An exposed β-strand edge poses a two-part chemical problem. Its backbone amides and carbonyls need hydrogen-bond partners in the right register, while the greasy side chains beside it need to be covered. The site here was such a strand, in an SHSP (small heat shock protein) domain-containing protein from the TACK group of archaea, and the binder was a nanobody. All structures and binding outcomes described here were computed, and none was measured.

Target sequence: MVDQIKLSMDIPGVEKKNLELKVSEKTVIVRASAVIGKRNVHYYRRIDLPVEIDPDSVKARLTAGVLEITARIKPRGFREVTVE

Starting nanobody: QVQLVESGGGLVQAGGSLRLSCAASGSISSQSDMGWYRQAPGKQRELVAVIDSRGGIIYADSVEGRSTISSDNAKNTVYLQLSSLKPEDTAVYYCNANHTRRGGFYFEINYWGQGTQVTVSS

Folding the sequences together gives this model.
Amino acid sequence: MVDQIKLSMDIPGVEKKNLELKVSEKTVIVRASAVIGKRNVHYYRRIDLPVEIDPDSVKARLTAGVLEITARIKPRGFREVTVE
Amino acid sequence: QVQLVESGGGLVQAGGSLRLSCAASGSISSQSDMGWYRQAPGKQRELVAVIDSRGGIIYADSVEGRSTISSDNAKNTVYLQLSSLKPEDTAVYYCNANHTRRGGFYFEINYWGQGTQVTVSS
């Protein structure tokens, strides 16, 4: 079992091809677009995370206009150090 | 960030009892739910018990009446008392802390312990 964070946000009308996600240890950037009715809607969000994550662990799923992002929380532990 | 350390597992005969402890280090939000899950070999992880930040408690059907979850906020520790143990209770027991935040976004943060083995012999 692994410590993780899940983030959910509504982006109605967005298809996967019009969704761009960029991540760092502390930030998620969402850029997306959709047509709702006759209007072009653009989504841009910069999200400061409450915990540091492993960017290589990020997974994203878009279902019924809800973007769900999960990531492993960066572990904080002790390591044994050899004294020379 | 938060680390969870379980203790109190071991080998016990059927009908016996064990008390599992989960000590939390780091900053746990007072809005966190704390709980216990277990996973037996070849099976999916299942809920055992959860105590929410308001003291509400949920037990899985399989342990209701045979388990008690409690917390000691002064020690940042959650306990699971297991009694009338059966061989089917044999599993690794994991402590969990779940914190959710609402606003413009929904965040759900889960922390897990390393697990403590409980083995019930017949």

Residues are numbered sequentially along each chain, not by an antibody scheme. In the starting model, the binder's CDR3 ran along the target's strand, with Tyr106, Glu108 and Asn110 pairing backbone to backbone with target Ser8, Lys6 and Gln4. The alternating binder residues Phe105, Phe107, Ile109 and Tyr111 lay against a largely hydrophobic surface. Each variant was made from, and compared with, the best design so far, called the parent sequence.

## Variant 1: positions 105 and 106

Following F105Y and Y106I, the binder was predicted to bind much more tightly. Tyr105 covered the same target residues as the phenylalanine had: Leu7, Met9, Arg45 and Ile47. Ile106 kept the backbone bond to target Ser8 but lost the tyrosine's packing there. Its β-branched side chain may have favored the strand conformation, although neither mutation was tested alone. This variant became the parent sequence.

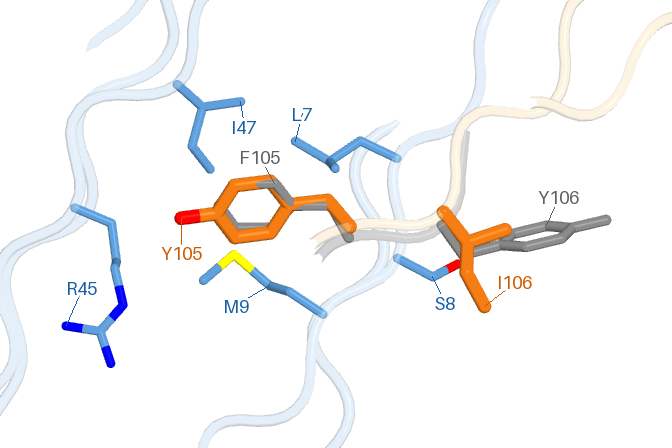
F105Y and Y106I near target Leu7, Ser8, Met9, Arg45 and Ile47, with old side chains gray, new ones orange and target residues blue. These views use one predicted model apiece and draw its polar contacts as dashes; the text follows the consensus of the predictions, so the two can differ.

## Variant 2: positions 107 and 110

As I read the prediction, F107I with N110D was a non-event for binding. Binder Phe107 had reached target Ile5, Leu7, Ile47 and Pro50, whereas the smaller isoleucine reached only Ile5 and Pro50. Asp110 retained the backbone bond to target Gln4. An aliphatic residue at 107 therefore seemed tolerable, but the parent sequence stayed.

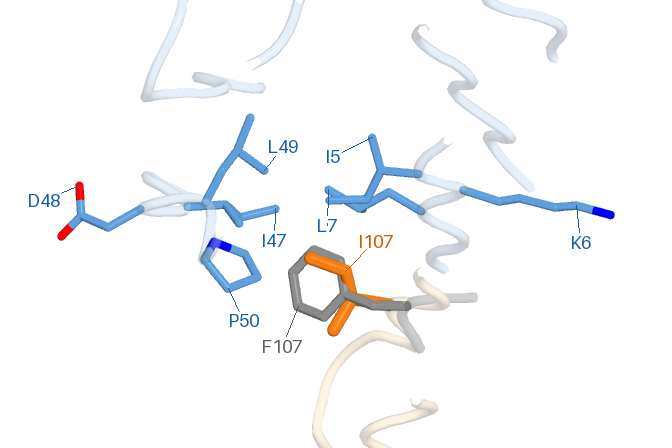
F107I beside target Ile5, Leu7, Ile47 and Pro50.

## Variant 3: positions 105 and 108

The computed outcome of Y105D and E108G was a strongly destabilized complex. The variant could not be placed reliably, so any explanation rests on the parent. Aspartate would have put a charge against target Leu7, Met9 and Ile47, while flexible glycine could have loosened the backbone pairing with target Lys6.

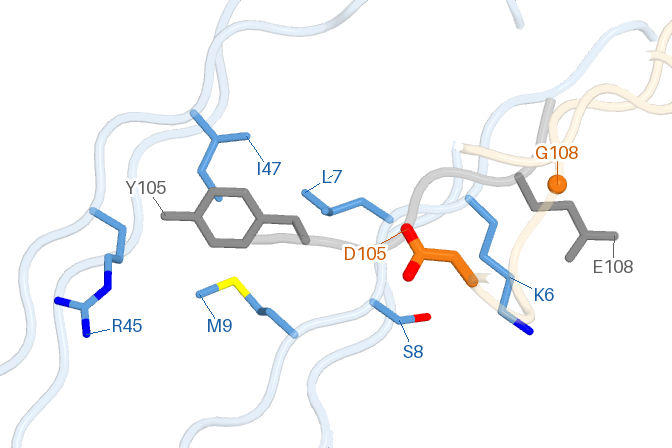
Y105D and E108G laid onto the parent's pose, near target Lys6, Leu7, Met9 and Ile47.

## Variant 4: positions 105 and 106

With Y105F and I106K, the binder was expected to bind less tightly. Phe105 still met target Met9, Arg45 and Ile47 but lost Leu7, and Lys106 kept the backbone bond to Ser8. Phenylalanine had reached Leu7 in the starting design, so the ring itself was capable of that contact. Lysine's weaker strand preference may have contributed.

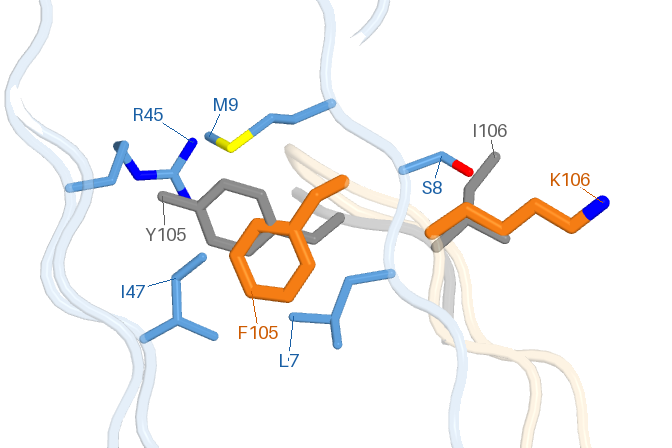
Y105F and I106K near target Leu7, Ser8, Met9, Arg45 and Ile47.

## Variant 5: positions 106 and 107

I took I106W with F107P to be a large predicted loss for binding. No dependable pose emerged. Proline removed the ring that had covered target Ile5, Leu7, Ile47 and Pro50, and probably distorted the middle of the binder's strand. The effect of tryptophan, at the position that had paired with target Ser8, could not be separated out.

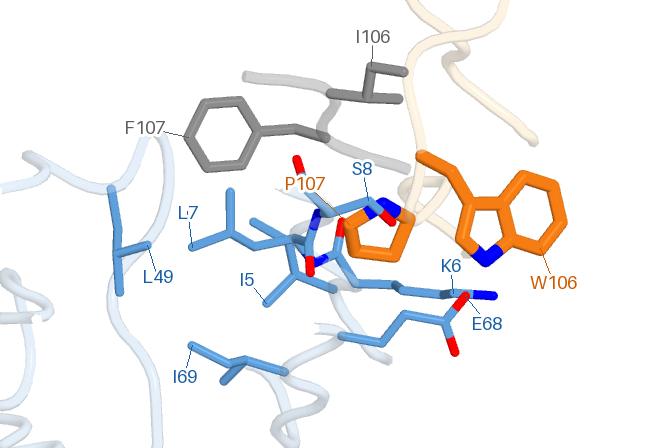
I106W and F107P laid onto the parent's pose, near target Ile5, Lys6, Leu7 and Ser8.

## Variant 6: positions 101 and 109

In the model, R101L and I109V destabilized the complex. Binder Arg101 had grazed target Pro50, and Leu101 found no lasting contact. Ile109 had rested on target Ile5 and Pro50, but valine, one carbon smaller, only brushed Gln4, Ile5 and Ile73. Binder Phe107 picked up target Leu49, apparently too little to offset the looser fit.

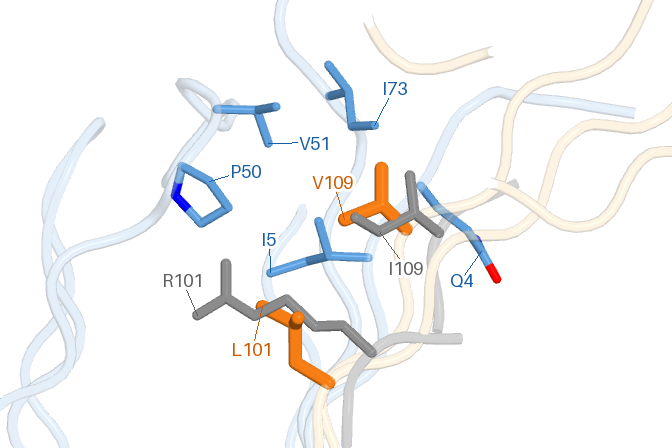
R101L and I109V near target Gln4, Ile5, Pro50 and Ile73.

## Variant 7: positions 101 and 109

Following R101S and I109V, predicted binding was much weaker. Ser101 had no stable target partner, and Val109 held target Ile5 without Pro50, while binder Gln3 gained packing against target Arg76. Since this variant differed from the previous one only at 101, leucine appeared preferable to serine there, though the contacts did not show why.

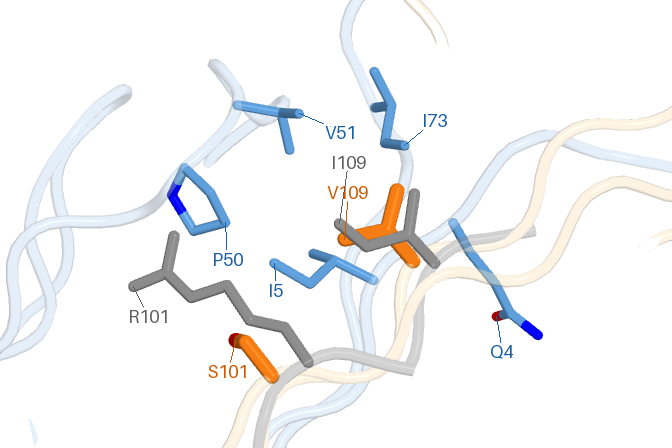
R101S and I109V near target Ile5, Pro50 and Ile73.

## Variant 8: positions 104 and 105

To my eye, G104R with Y105P was a predicted gain for binding. Binder Gly104 had made no consistent contact, whereas Arg104 hydrogen-bonded through its backbone to target Arg45. Pro105 kept target Leu7 and Ile47 but gave up Met9 and Arg45. Replacing glycine and adding proline both restrict a backbone, so the pair may have preorganized the entry to the strand. This variant became the parent sequence.

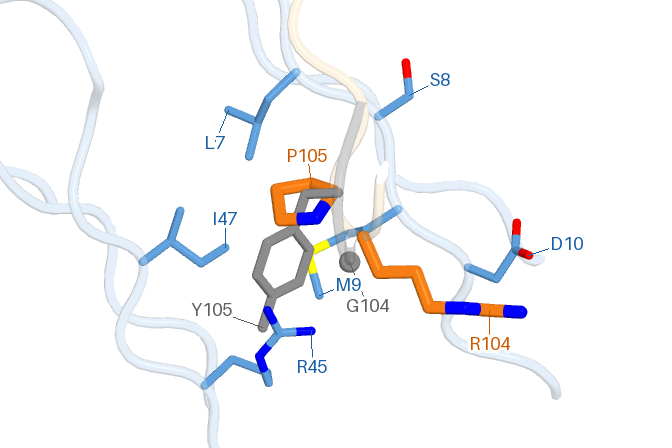
G104R and Y105P near target Leu7, Met9, Arg45 and Ile47.

## Variant 9: positions 33 and 110

The modelled outcome of D33N and N110D was an essentially unchanged complex. Binder position 33, in CDR1, did not engage the target with either side chain. Asp110 again preserved the bond to target Gln4, as expected of an interaction made by the main chain. The parent sequence was retained.

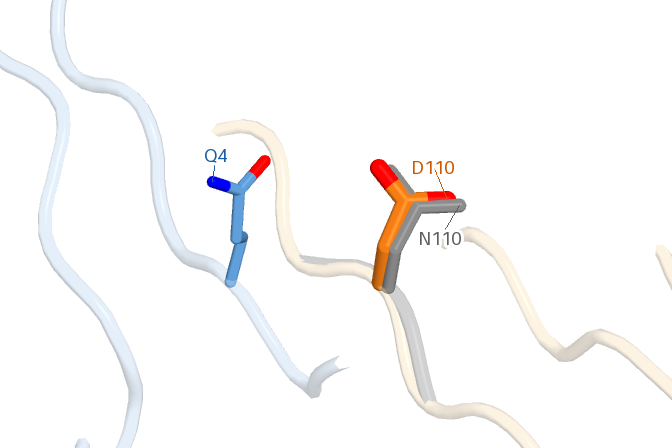
N110D beside target Gln4.

## Variant 10: positions 107 and 108

After F107Y and E108N, the binder was predicted to bind far less tightly. The pose shifted: Tyr107 left target Ile5 and Pro50 and settled on Leu7, Met9, Arg45 and Ile47, the patch once occupied by binder position 105. Asn108 paired with target Ser8 instead of Lys6. The strand had thus slipped by two residues, perhaps because the new hydroxyl fitted poorly in the original hydrophobic site.

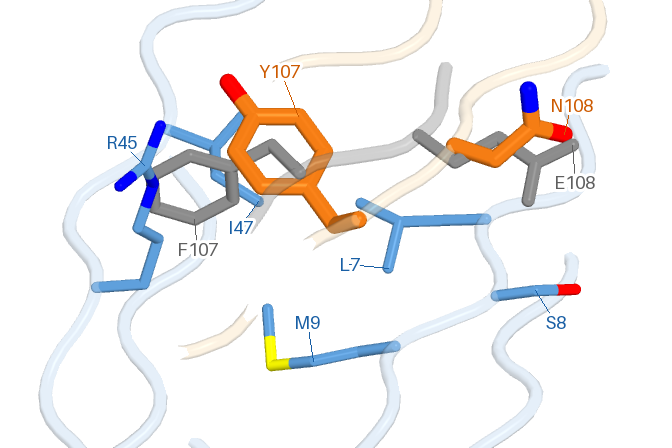
F107Y and E108N near target Leu7, Ser8, Met9, Arg45 and Ile47, with the old binder laid onto the new pose.

## Variant 11: positions 104 and 105

I read R104Q with P105I as making no real difference to predicted binding. Gln104 supplied a hydrogen bond to target Arg45 in place of the one from the arginine's backbone, and Ile105 covered target Leu7 and Ile47 as proline had. Neither arginine nor proline was therefore indispensable. The parent sequence stayed.

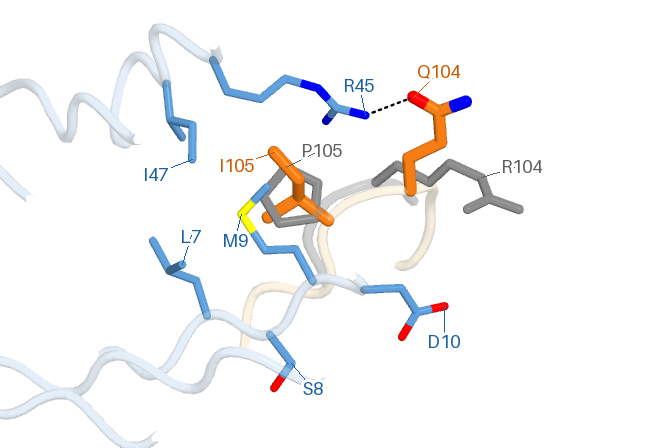
R104Q and P105I near target Leu7, Arg45 and Ile47.

## Variant 12: positions 110 and 111

According to the prediction, N110S and Y111E greatly destabilized the complex. The binder's placement became uncertain. In the parent, Tyr111 had lain against target Asp3 and Ile73, so glutamate would have brought like charges together and removed an aromatic surface. Serine could in principle still have paired with target Gln4, which made Y111E the likelier cause, though an unproven one.

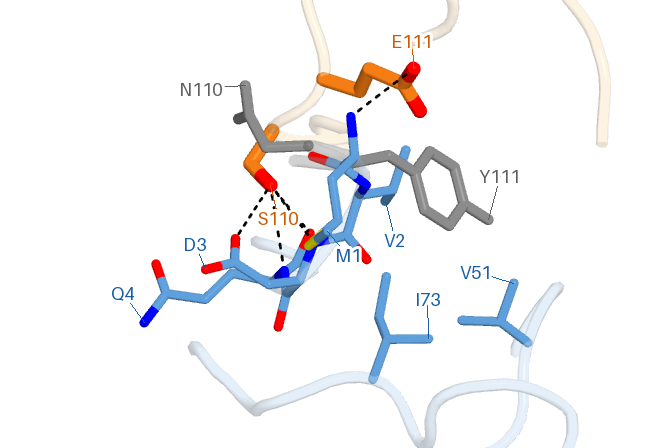
N110S and Y111E near target Asp3, Gln4 and Ile73.

## Variant 13: positions 109 and 111

Following I109W and Y111K, the binder was expected to hold the target much more weakly. Trp109 added target Val51 and Ile73 to the Ile5 and Pro50 that isoleucine had touched, and Lys111 still met Asp3 and Ile73. The wider contact did not explain the result. The indole may have crowded the site, or lysine may have been a poor substitute for a flat ring.

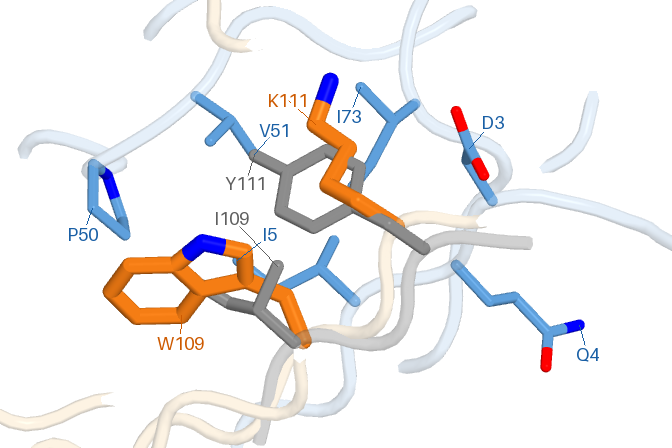
I109W and Y111K near target Asp3, Ile5, Pro50, Val51 and Ile73.

## Variant 14: positions 105 and 110

As I see it, P105V with N110L was a loss for computed binding. Val105 added target Met9 to Leu7 and Ile47, and Leu110 packed against target Gln4 while keeping its backbone bond. However, binder Arg104 lost its hydrogen bond to target Arg45, which may have outweighed the extra packing. Isoleucine had been tolerated at 105, so losing proline was not a sufficient explanation.

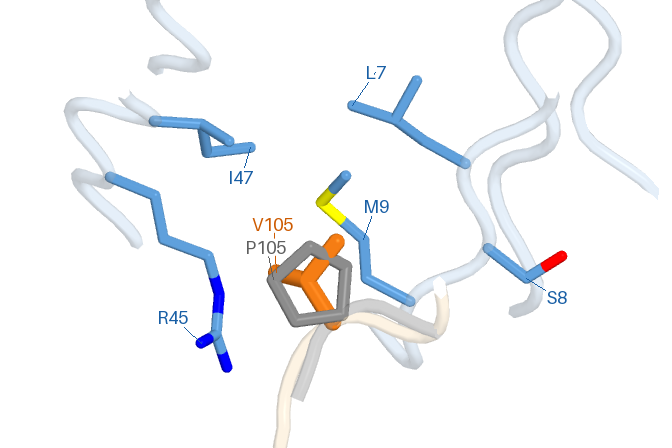
P105V near target Leu7, Met9, Arg45 and Ile47.

## Variant 15: positions 104 and 109

The predicted outcome of R104Y and I109P was a severely destabilized complex. The model offered no trustworthy arrangement of the two chains. Proline replaced the isoleucine that had covered target Ile5 and Pro50, and probably disrupted the strand between the bonds to target Lys6 and Gln4. Tyr104 may also have disturbed the bond to target Arg45.

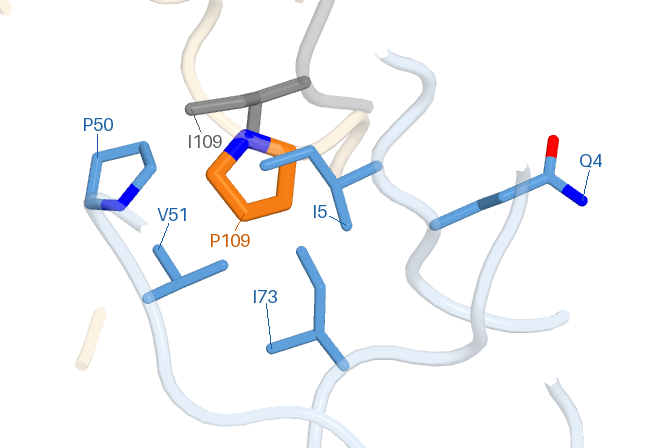
I109P laid onto the parent's pose, near target Gln4, Ile5 and Pro50.

## Variant 16: positions 106 and 107

With I106Q and F107D, modelled binding became far weaker. Again the pose was unresolved. Aspartate at 107 would have buried a carboxylate among target Ile5, Leu7, Ile47 and Pro50, a costly place to shed its water. Glutamine also removed the β-branching at the position paired with target Ser8.

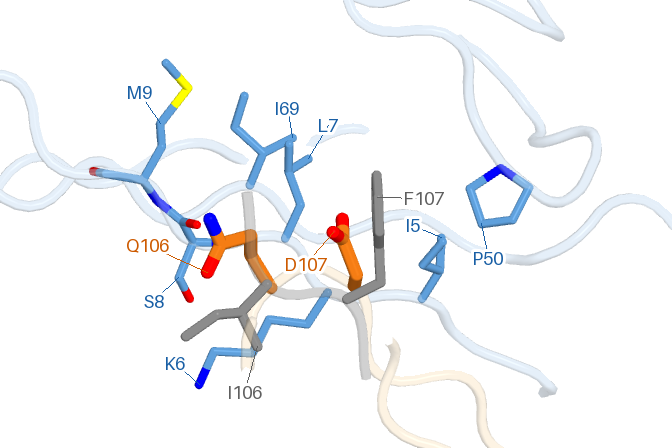
I106Q and F107D laid onto the parent's pose, near target Ile5, Leu7, Ser8 and Pro50.

## Variant 17: positions 53 and 101

On my reading, S53V with R101L was a predicted gain for binding. Binder Leu101 sat against target Pro50, which arginine had only skimmed, a sensible match of nonpolar surfaces. Position 53, in CDR2, had no persistent contact before or after, though an indirect effect remained possible. Leu101 had missed Pro50 in variant 6, so its fit seemed to depend on the surrounding sequence. Both mutations were kept.

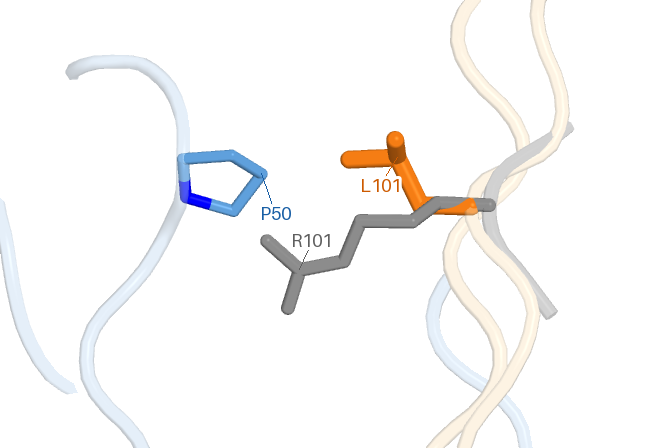
R101L beside target Pro50.

## What this target wants

Variant 17 was the best design overall, carrying S53V, R101L, G104R, F105P and Y106I relative to the start. It was predicted to bind much more tightly than the starting nanobody, with a confidently modelled interface.

Final sequence: QVQLVESGGGLVQAGGSLRLSCAASGSISSQSDMGWYRQAPGKQRELVAVIDVRGGIIYADSVEGRSTISSDNAKNTVYLQLSSLKPEDTAVYYCNANHTLRGRPIFEINYWGQGTQVTVSS

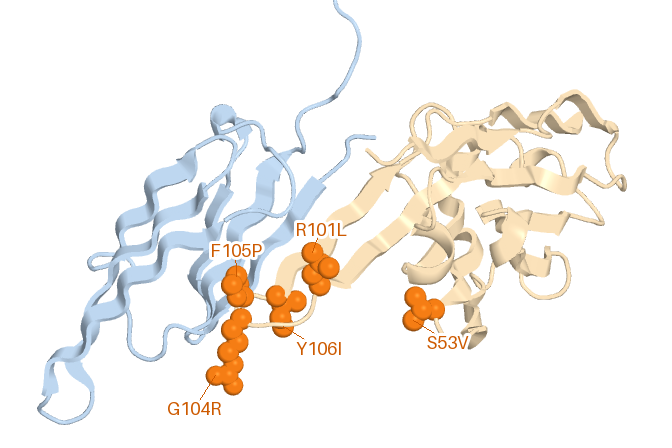
The whole final complex, with the target pale blue, the binder pale orange and side chains that differ from the start as orange spheres.

The predictions favored a CDR3 strand held in register, with binder positions 106, 108 and 110 bonded to the backbone of target Ser8, Lys6 and Gln4. The best design used isoleucine at 106 and glutamate at 108, which also formed a salt bridge with target Lys6. Position 110 accepted asparagine or aspartate. Binder framework residues Arg45, Tyr94 and Trp112 gathered around target Met1.

On the hydrophobic face, the predictions favored phenylalanine at binder position 107, with isoleucine tolerated, together with isoleucine at 109 and tyrosine at 111. Proline or isoleucine at 105 covered target Leu7 and Ile47, alongside a residue at 104 that hydrogen-bonded to target Arg45. Leucine at 101 could cover target Pro50.

Because mutations came in pairs, the warnings were less certain. The predictions disfavored variants with a charge at 105, 107 or 111, proline at 107 or 109, glycine at 108, a smaller or much larger residue at 109, or a slipped register. They rewarded a well-fitted strand over one that merely touched more of the target.